# Mutating a minibinder against an Alistipes toprim domain-containing protein

The target is a toprim domain-containing protein from Alistipes.

Target sequence: MQPLENPALLDYLMERGIGLDTAHVHCSEVHYRVADKFYFAVGFRNDAGGWDLRNRYFKGCTSKAPTTRRGDYPTCLVFEGFMNYLSYLTLKRNPTPPHNIAVLNSVTNLAKVVPFIASHEQVYAYLDNDEAGRKATTELKAACRNLSDQSVHYRPHNDLNDYLRSQRPVKEHRRSHGCKL

Starting binder: WTRRERLKEYARNYIEKMVYALKGDEMTFEEVRENLKFIKDDGLISEEQYKEAEKIKTKEEFVKLLRRLMEDLRR

Structure prediction before any mutation:
Amino acid sequence: MQPLENPALLDYLMERGIGLDTAHVHCSEVHYRVADKFYFAVGFRNDAGGWDLRNRYFKGCTSKAPTTRRGDYPTCLVFEGFMNYLSYLTLKRNPTPPHNIAVLNSVTNLAKVVPFIASHEQVYAYLDNDEAGRKATTELKAACRNLSDQSVHYRPHNDLNDYLRSQRPVKEHRRSHGCKL
Amino acid sequence: WTRRERLKEYARNYIEKMVYALKGDEMTFEEVRENLKFIKDDGLISEEQYKEAEKIKTKEEFVKLLRRLMEDLRR
Repeated sequence: MQPLENPALLDYLMERGIGLDTAHVHCSEVHYRVADKFYFAVGFRNDAGGWDLRNRYFKGCTSKAPTTRRGDYPTCLVFEGFMNYLSYLTLKRNPTPPHNIAVLNSVTNLAKVVPFIASHEQVYAYLDNDEAGRKATTELKAACRNLSDQSVHYRPHNDLNDYLRSQRPVKEHRRSHGCKL
Repeated sequence: WTRRERLKEYARNYIEKMVYALKGDEMTFEEVRENLKFIKDDGLISEEQYKEAEKIKTKEEFVKLLRRLMEDLRR
């Protein structure tokens, strides 16, 4: 792993509306080999010591686990994937907000992280506006003392990243990292 | 090589990765379909080809579709 510097990855993040300063704080550039081919992606560390991976045409992981950021805050923010988390941080213009964080990375990881999430006085959920996300939100509501479902604030968009992209002006044609693609 | 040709090569490489992940049970059919949607949304595979992926019921059929998509992206 290394700092994010590959132009294709930086261009992708910019197209998704993600602040590069935010991405640099929370993500790495991961290079790996499958068979005789090399691959690279934006990597987000998960609690199993593995990576959740994302680029223009790939979303995957090296191990299935959520990501938690465990400070001493009474509040916890919950995100479905790390692109949603980066979108939140970009919208708030603050890469290190004063909240504990749980990124599911997949709704299938929810059970692993419910005890941590439910231990908080206040939980804010930023899950997708689809069947899986709504089911996960319902499950969290049943487990948490106080849960505020934030998904209503980015409807009709399916997720927080779609909302972020709708809030940013469409950039004109320009040279950027990866524009040679 | 144009930008579109580079994106086709990029997409083709990740479809190949999906073949390995599917054969090794490292990705589910739904996860593969999610990744194919990214490629479809950029216009590199057609809506019809994507809908074909939604109908796939076996690993063997999916691998065949993925290899066909890889070949189509070389054109």

None of these binders has been made or tested, so every structure and binding effect is a prediction.

## Candidate 1

Q: What do the binder mutations L7M, R12D, E31D and N35W do?

A: The candidate is predicted to bind far more weakly than the starting design. Originally, in helix 2, E31 pairs with target K64, while N35 touches target F58 and hydrogen-bonds to the target's K59 backbone. Tryptophan may not fit there, but no reliable pose emerges, and no single mutation can be blamed.

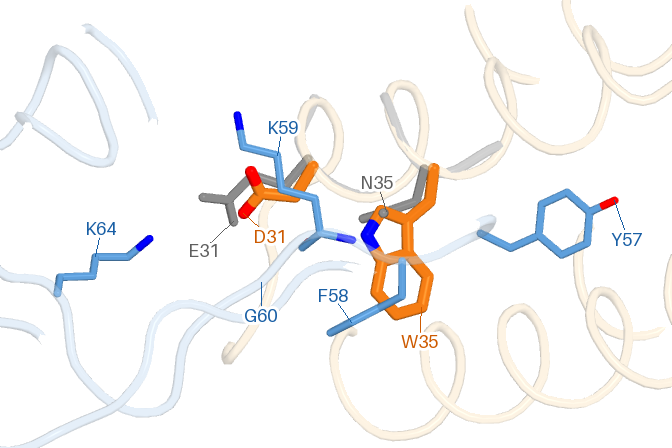
N35W and E31D overlaid on the earlier pose near target F58, K59 and K64, with old side chains gray, new ones orange and target residues blue. Dashes in these pictures mark polar contacts in a single prediction; the text counts only contacts that most of the models share.

## Candidate 2

Q: How does I39M, in helix 2, fare?

A: Much weaker binding is predicted. Both side chains rest against target Y57, so the contacts do not explain the loss. Branched isoleucine may support the ring better than flexible methionine.

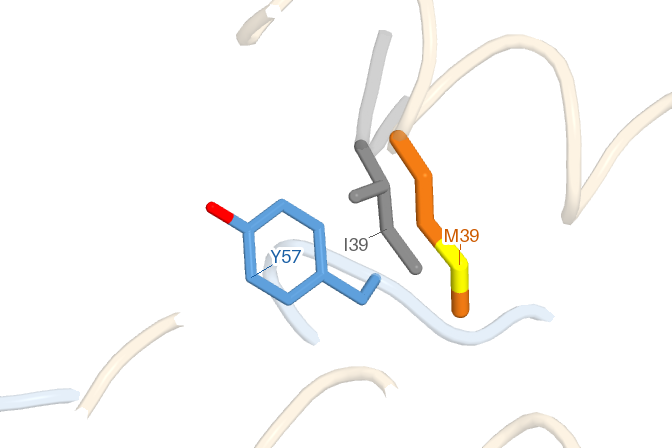
I39M beside target Y57.

## Candidate 3

Q: What happens with N35Q alone?

A: It is predicted to bind far more weakly, and cannot be placed reliably. Glutamine keeps the amide but adds a carbon, suggesting that the hydrogen bond to the target's K59 backbone depends on asparagine's length.

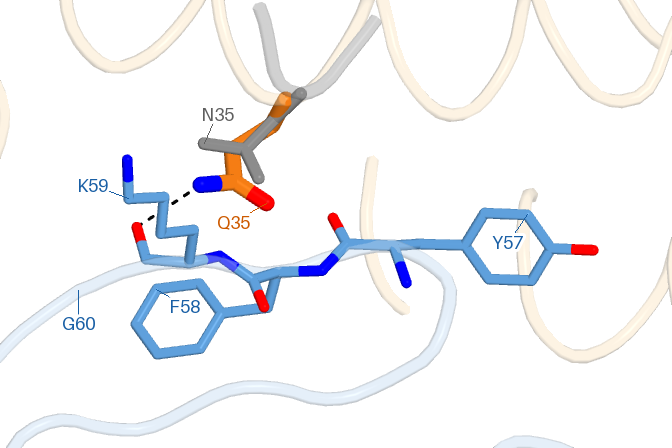
N35Q near target F58 and K59.

## Candidate 4

Q: What about Y14L with N35T?

A: This candidate is predicted to bind much more weakly, with no dependable pose. In helix 1, Y14 hydrogen-bonds to the target's N55 and F40 backbone, which a leucine side chain cannot do. Threonine also removes the amide at 35, so either change could be responsible.

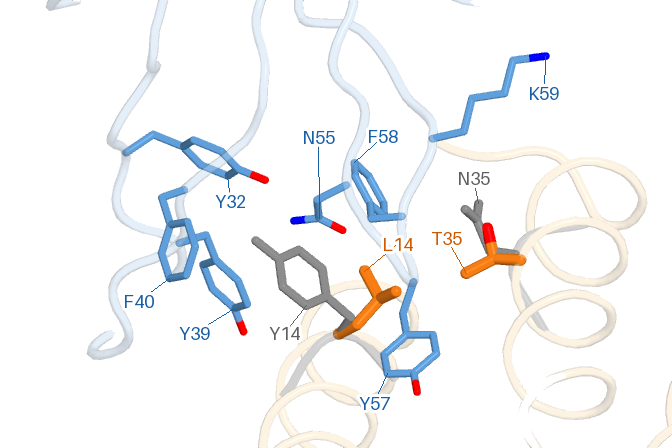
Y14L and N35T overlaid on the earlier pose near target F40, N55 and K59.

## Candidate 5

Q: How do R3D, Y10W, A11Y and Y20L, all in helix 1, affect binding?

A: Predicted binding is far weaker, and the pose is uncertain. Aspartate cannot keep R3's salt bridge to target E15, and larger rings at 10 and 11 might crowd target Y57.

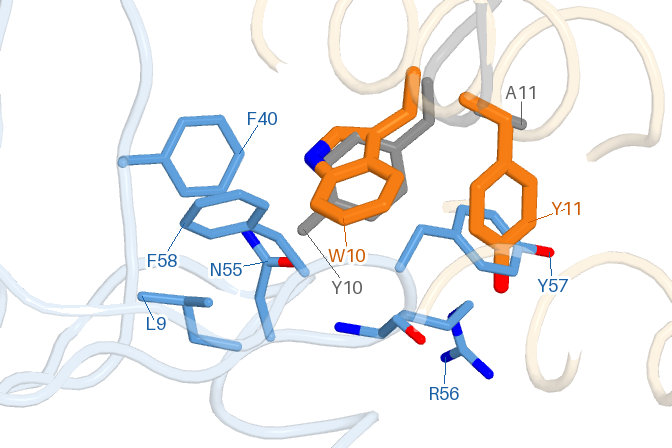
Y10W and A11Y overlaid on the earlier pose near target N55, R56 and Y57.

## Candidate 6

Q: What comes of Y10E and N13R in helix 1?

A: The candidate is predicted to bind more tightly and becomes the current lead, carrying both mutations forward. Position 10 gives up target N55 and R56 but still touches target Y57, while binder L7 settles against target R56. R13 keeps the backbone hydrogen bond to target Y39 and trades a bond to target K37 for one to the target's F38 backbone. An acid may suit this basic neighborhood, though neither mutation is isolated.

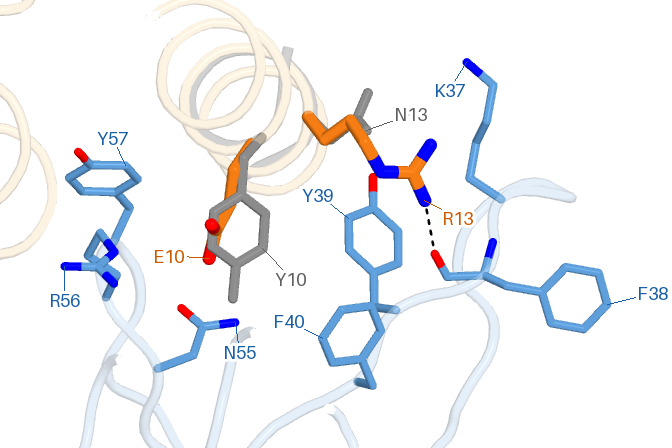
Y10E and N13R with target K37, F38, Y39, R56 and Y57.

## Candidate 7

Q: Where do L7R, A11F, R13H and F38I take the current lead?

A: They give far weaker predicted binding. Positions 7, 11 and 38 still touch target Y57, but the binder shifts, losing R3's salt bridge to target E15 and hydrogen bonds to the target's F38 and F40 backbone. Extra bulk at 11 is one possible cause.

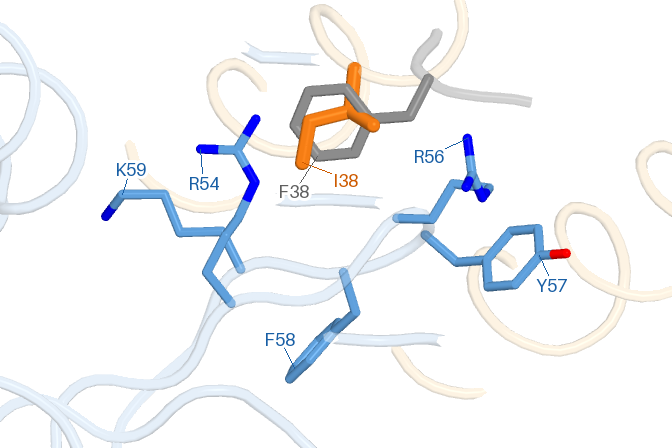
Binder F38I among target R54, Y57, F58 and K59.

## Candidate 8

Q: What is the effect of A11G?

A: The binder is predicted to bind more weakly. Alanine's methyl group lies against target Y57, which glycine only grazes. Glycine may also loosen helix 1.

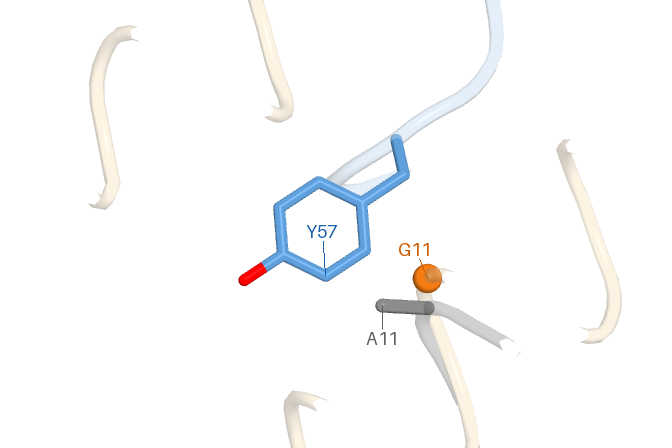
A11G next to target Y57.

## Candidate 9

Q: How does K64R, in the binder's helix 4, compare?

A: Predicted binding is essentially unchanged, and the mutation is not kept. Neither side chain makes lasting contact with the target, and both are positively charged.

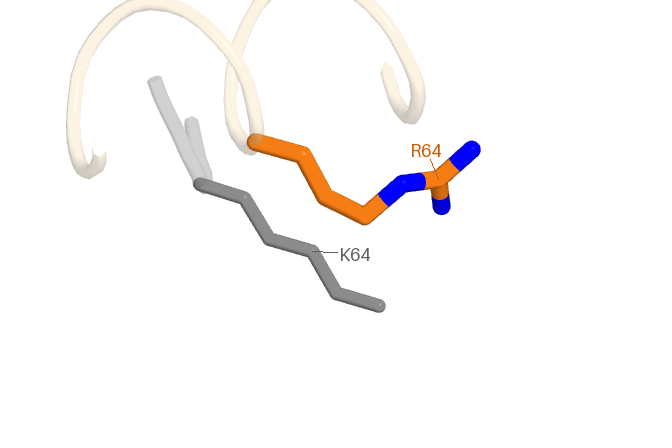
Binder K64R, with no target residue near enough to draw.

## Candidate 10

Q: What do R3E, E10Y, R13Q and E16D do together?

A: This candidate is predicted to bind far more weakly. D16 still pairs with target K37, and Y10 reaches target F40. However, E3 loses the salt bridge to target E15, and Q13 loses the hydrogen bonds to target F38 and Y39. Those polar losses plausibly outweigh the added contact.

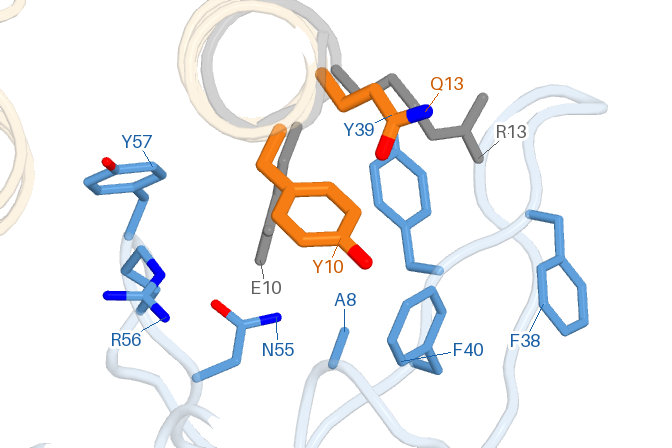
E10Y and R13Q near target F38, Y39, F40 and Y57.

## Candidate 11

Q: What follows from reversing a charge with E10R?

A: Weaker binding is predicted. Arginine retains contact with target Y57 but brings a positive charge near target R56, making repulsion a likely explanation.

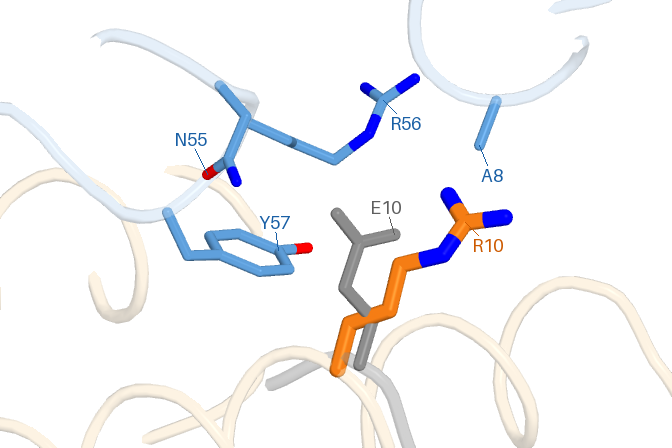
E10R beside target R56 and Y57.

## Candidate 12

Q: How do M27V, in a loop, and D42L, in helix 2, fare?

A: The candidate is predicted to bind more weakly. The shorter valine no longer reaches target F58. Leucine touches target R56 and Y57 but cannot make aspartate's hydrogen bond to that tyrosine. Either loss may matter, as may the rearranged contacts along helix 1.

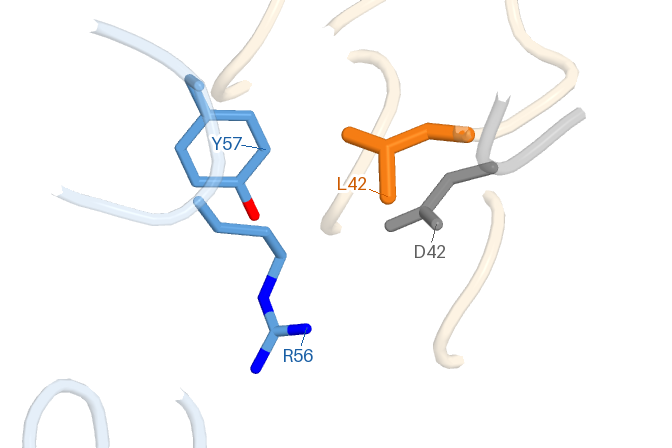
D42L by target R56 and Y57.

## Candidate 13

Q: What does K17L do in helix 1?

A: It is predicted to bind more tightly, and L17 joins the current lead. Lysine lies among target Y32, Y39 and F58, and leucine keeps those contacts while adding target V34. This largely nonpolar patch probably prefers a hydrocarbon to a partly buried charge.

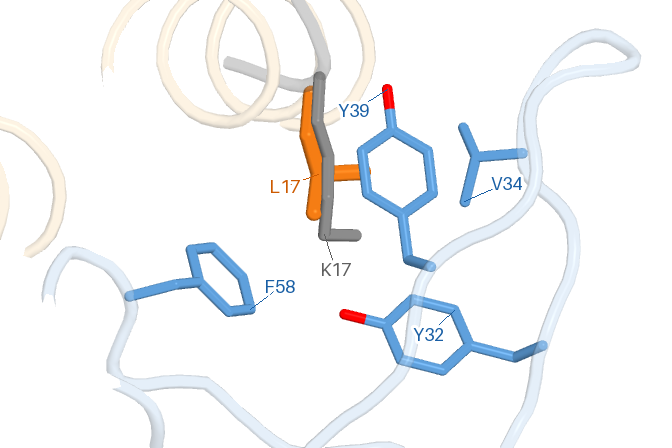
K17L among target Y32, V34, Y39 and F58.

## Candidate 14

Q: What results from L7E, E10Y, L17Y and D42S?

A: Predicted binding falls sharply. Y17 meets the same residues as leucine, but E7 and S42 only brush target Y57, and D42's hydrogen bond to it disappears. R3 also loses target E15. The damage may therefore lie away from position 17.

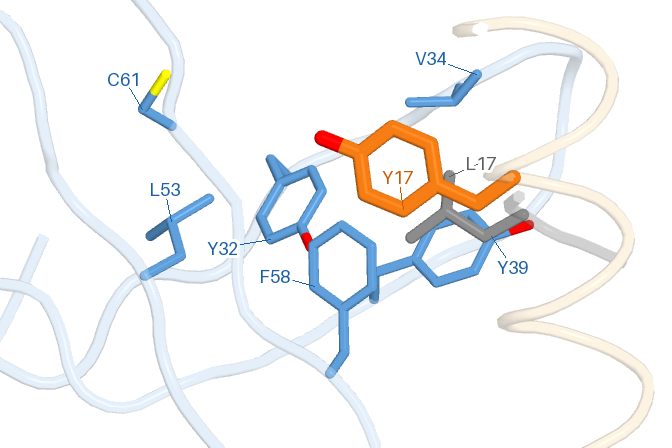
L17Y with target Y32, V34, Y39 and F58.

## Candidate 15

Q: What about two isoleucines, Y14I and D42I?

A: The candidate is predicted to bind far more weakly and has no trustworthy pose. Isoleucine side chains cannot reproduce Y14's hydrogen bonds to target F40 and N55, or D42's to target Y57. The two effects cannot be separated here.

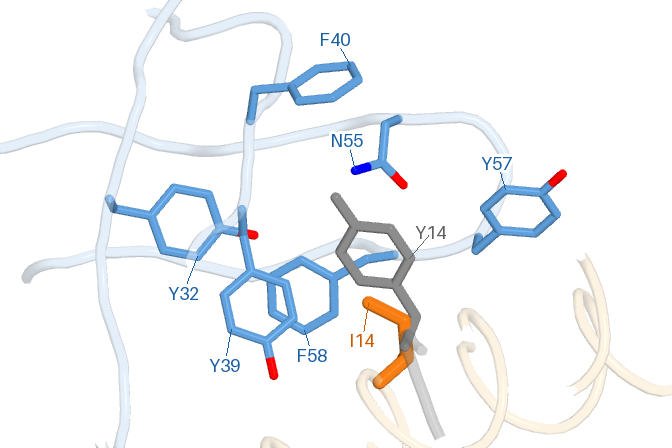
Y14I near target Y39, F40, N55 and F58.

## Candidate 16

Q: How does the loop mutation L44K turn out?

A: It is predicted to bind about as tightly as the current lead, which keeps L44. Both side chains touch target Y57, perhaps because lysine's hydrocarbon stem can stand in for leucine. Binder L7 loses its contact with that ring.

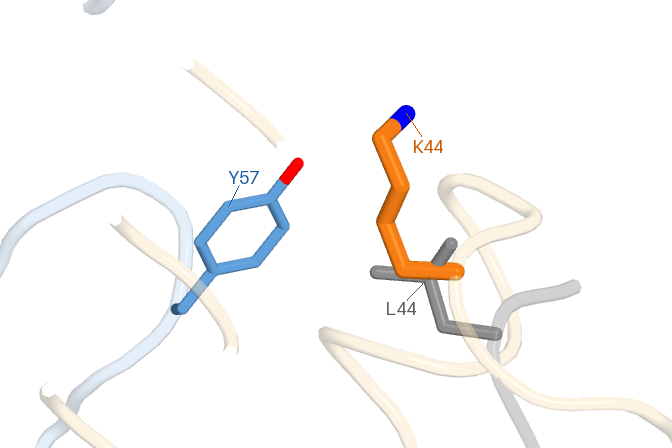
L44K alongside target Y57.

## Candidate 17

Q: What happens with R3H, E16Q, E34D and F38V?

A: Far weaker binding is predicted. Positions 3, 16 and 34 lose their salt bridges to target E15, K37 and K59, respectively. The small V38 keeps target Y57 but loses target R54 and K59. These losses probably add up.

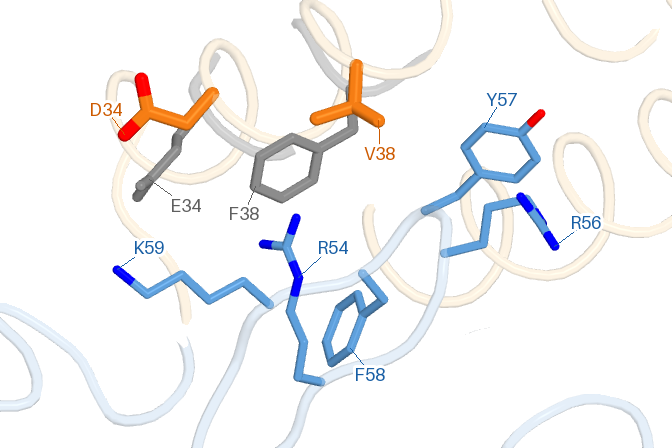
Binder F38V and E34D near target R54, Y57 and K59.

## Candidate 18

Q: What do Y14A, A21L, V32I and R75Q bring?

A: The candidate is predicted to bind more tightly, and all four mutations are kept. In helix 1, A14 gives up tyrosine's contacts and touches target Y57, while L21 newly reaches target F58. I32 and Q75 make no lasting target contact. E10 gains a salt bridge to target R56, and E16 gains a hydrogen bond to target Y39 as R13 loses its own. No mutation earns sole credit, but Y14 is dispensable in this combination.

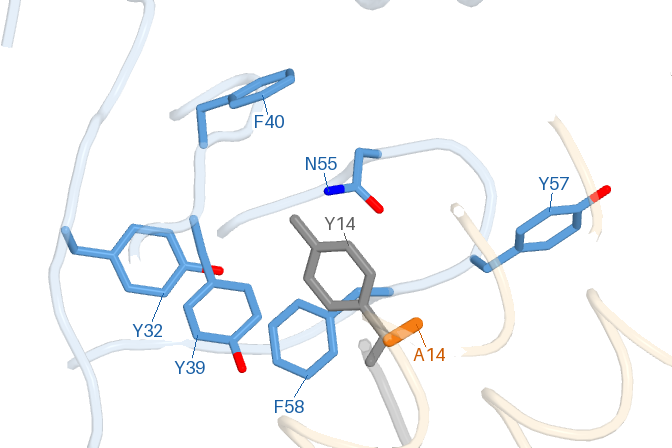
Y14A with target Y39, F40, N55, Y57 and F58.

## The resulting design

Candidate 18 is the best overall and is predicted to bind far more tightly than the start. It carries Y10E, N13R, Y14A, K17L, A21L, V32I and R75Q.

Final sequence: WTRRERLKEEARRAIELMVYLLKGDEMTFEEIRENLKFIKDDGLISEEQYKEAEKIKTKEEFVKLLRRLMEDLRQ

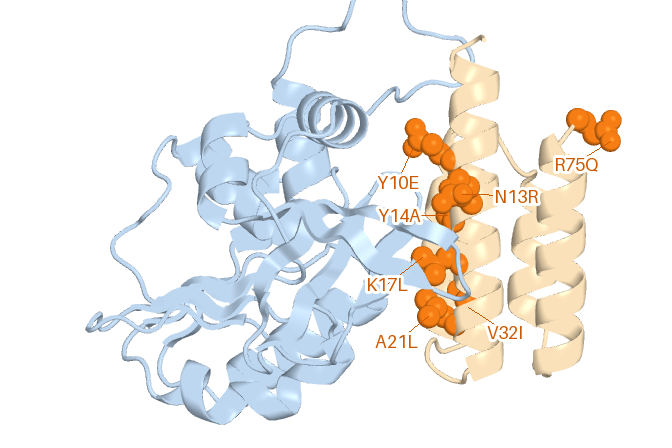
The final complex, with the target pale blue, the binder pale orange and side chains that differ from the start as orange spheres.

## What does this target want from a binder?

The predictions favor close nonpolar contact around the target's aromatic residues. Binder L7, A11, A14, F38, I39 and L44 surround target Y57, while binder L17, L21 and M27 cover target F58. Single mutations support leucine over lysine at 17, isoleucine over methionine at 39, and alanine over glycine at 11. Position 44 tolerates lysine.

They also favor short hydrogen-bonding side chains: N35 for the target's K59 backbone and, less certainly, D42 for target Y57. Complementary charges complete the interface, with binder R3, E10, E16, E31 and E34 pairing with target E15, R56, K37, K64 and K59, respectively, although most were changed only in combinations.

The predictions argue against replacing N35, placing a positive charge at 10, or removing several salt bridges together. Even conservative swaps at 35 and 39 carry a large predicted cost.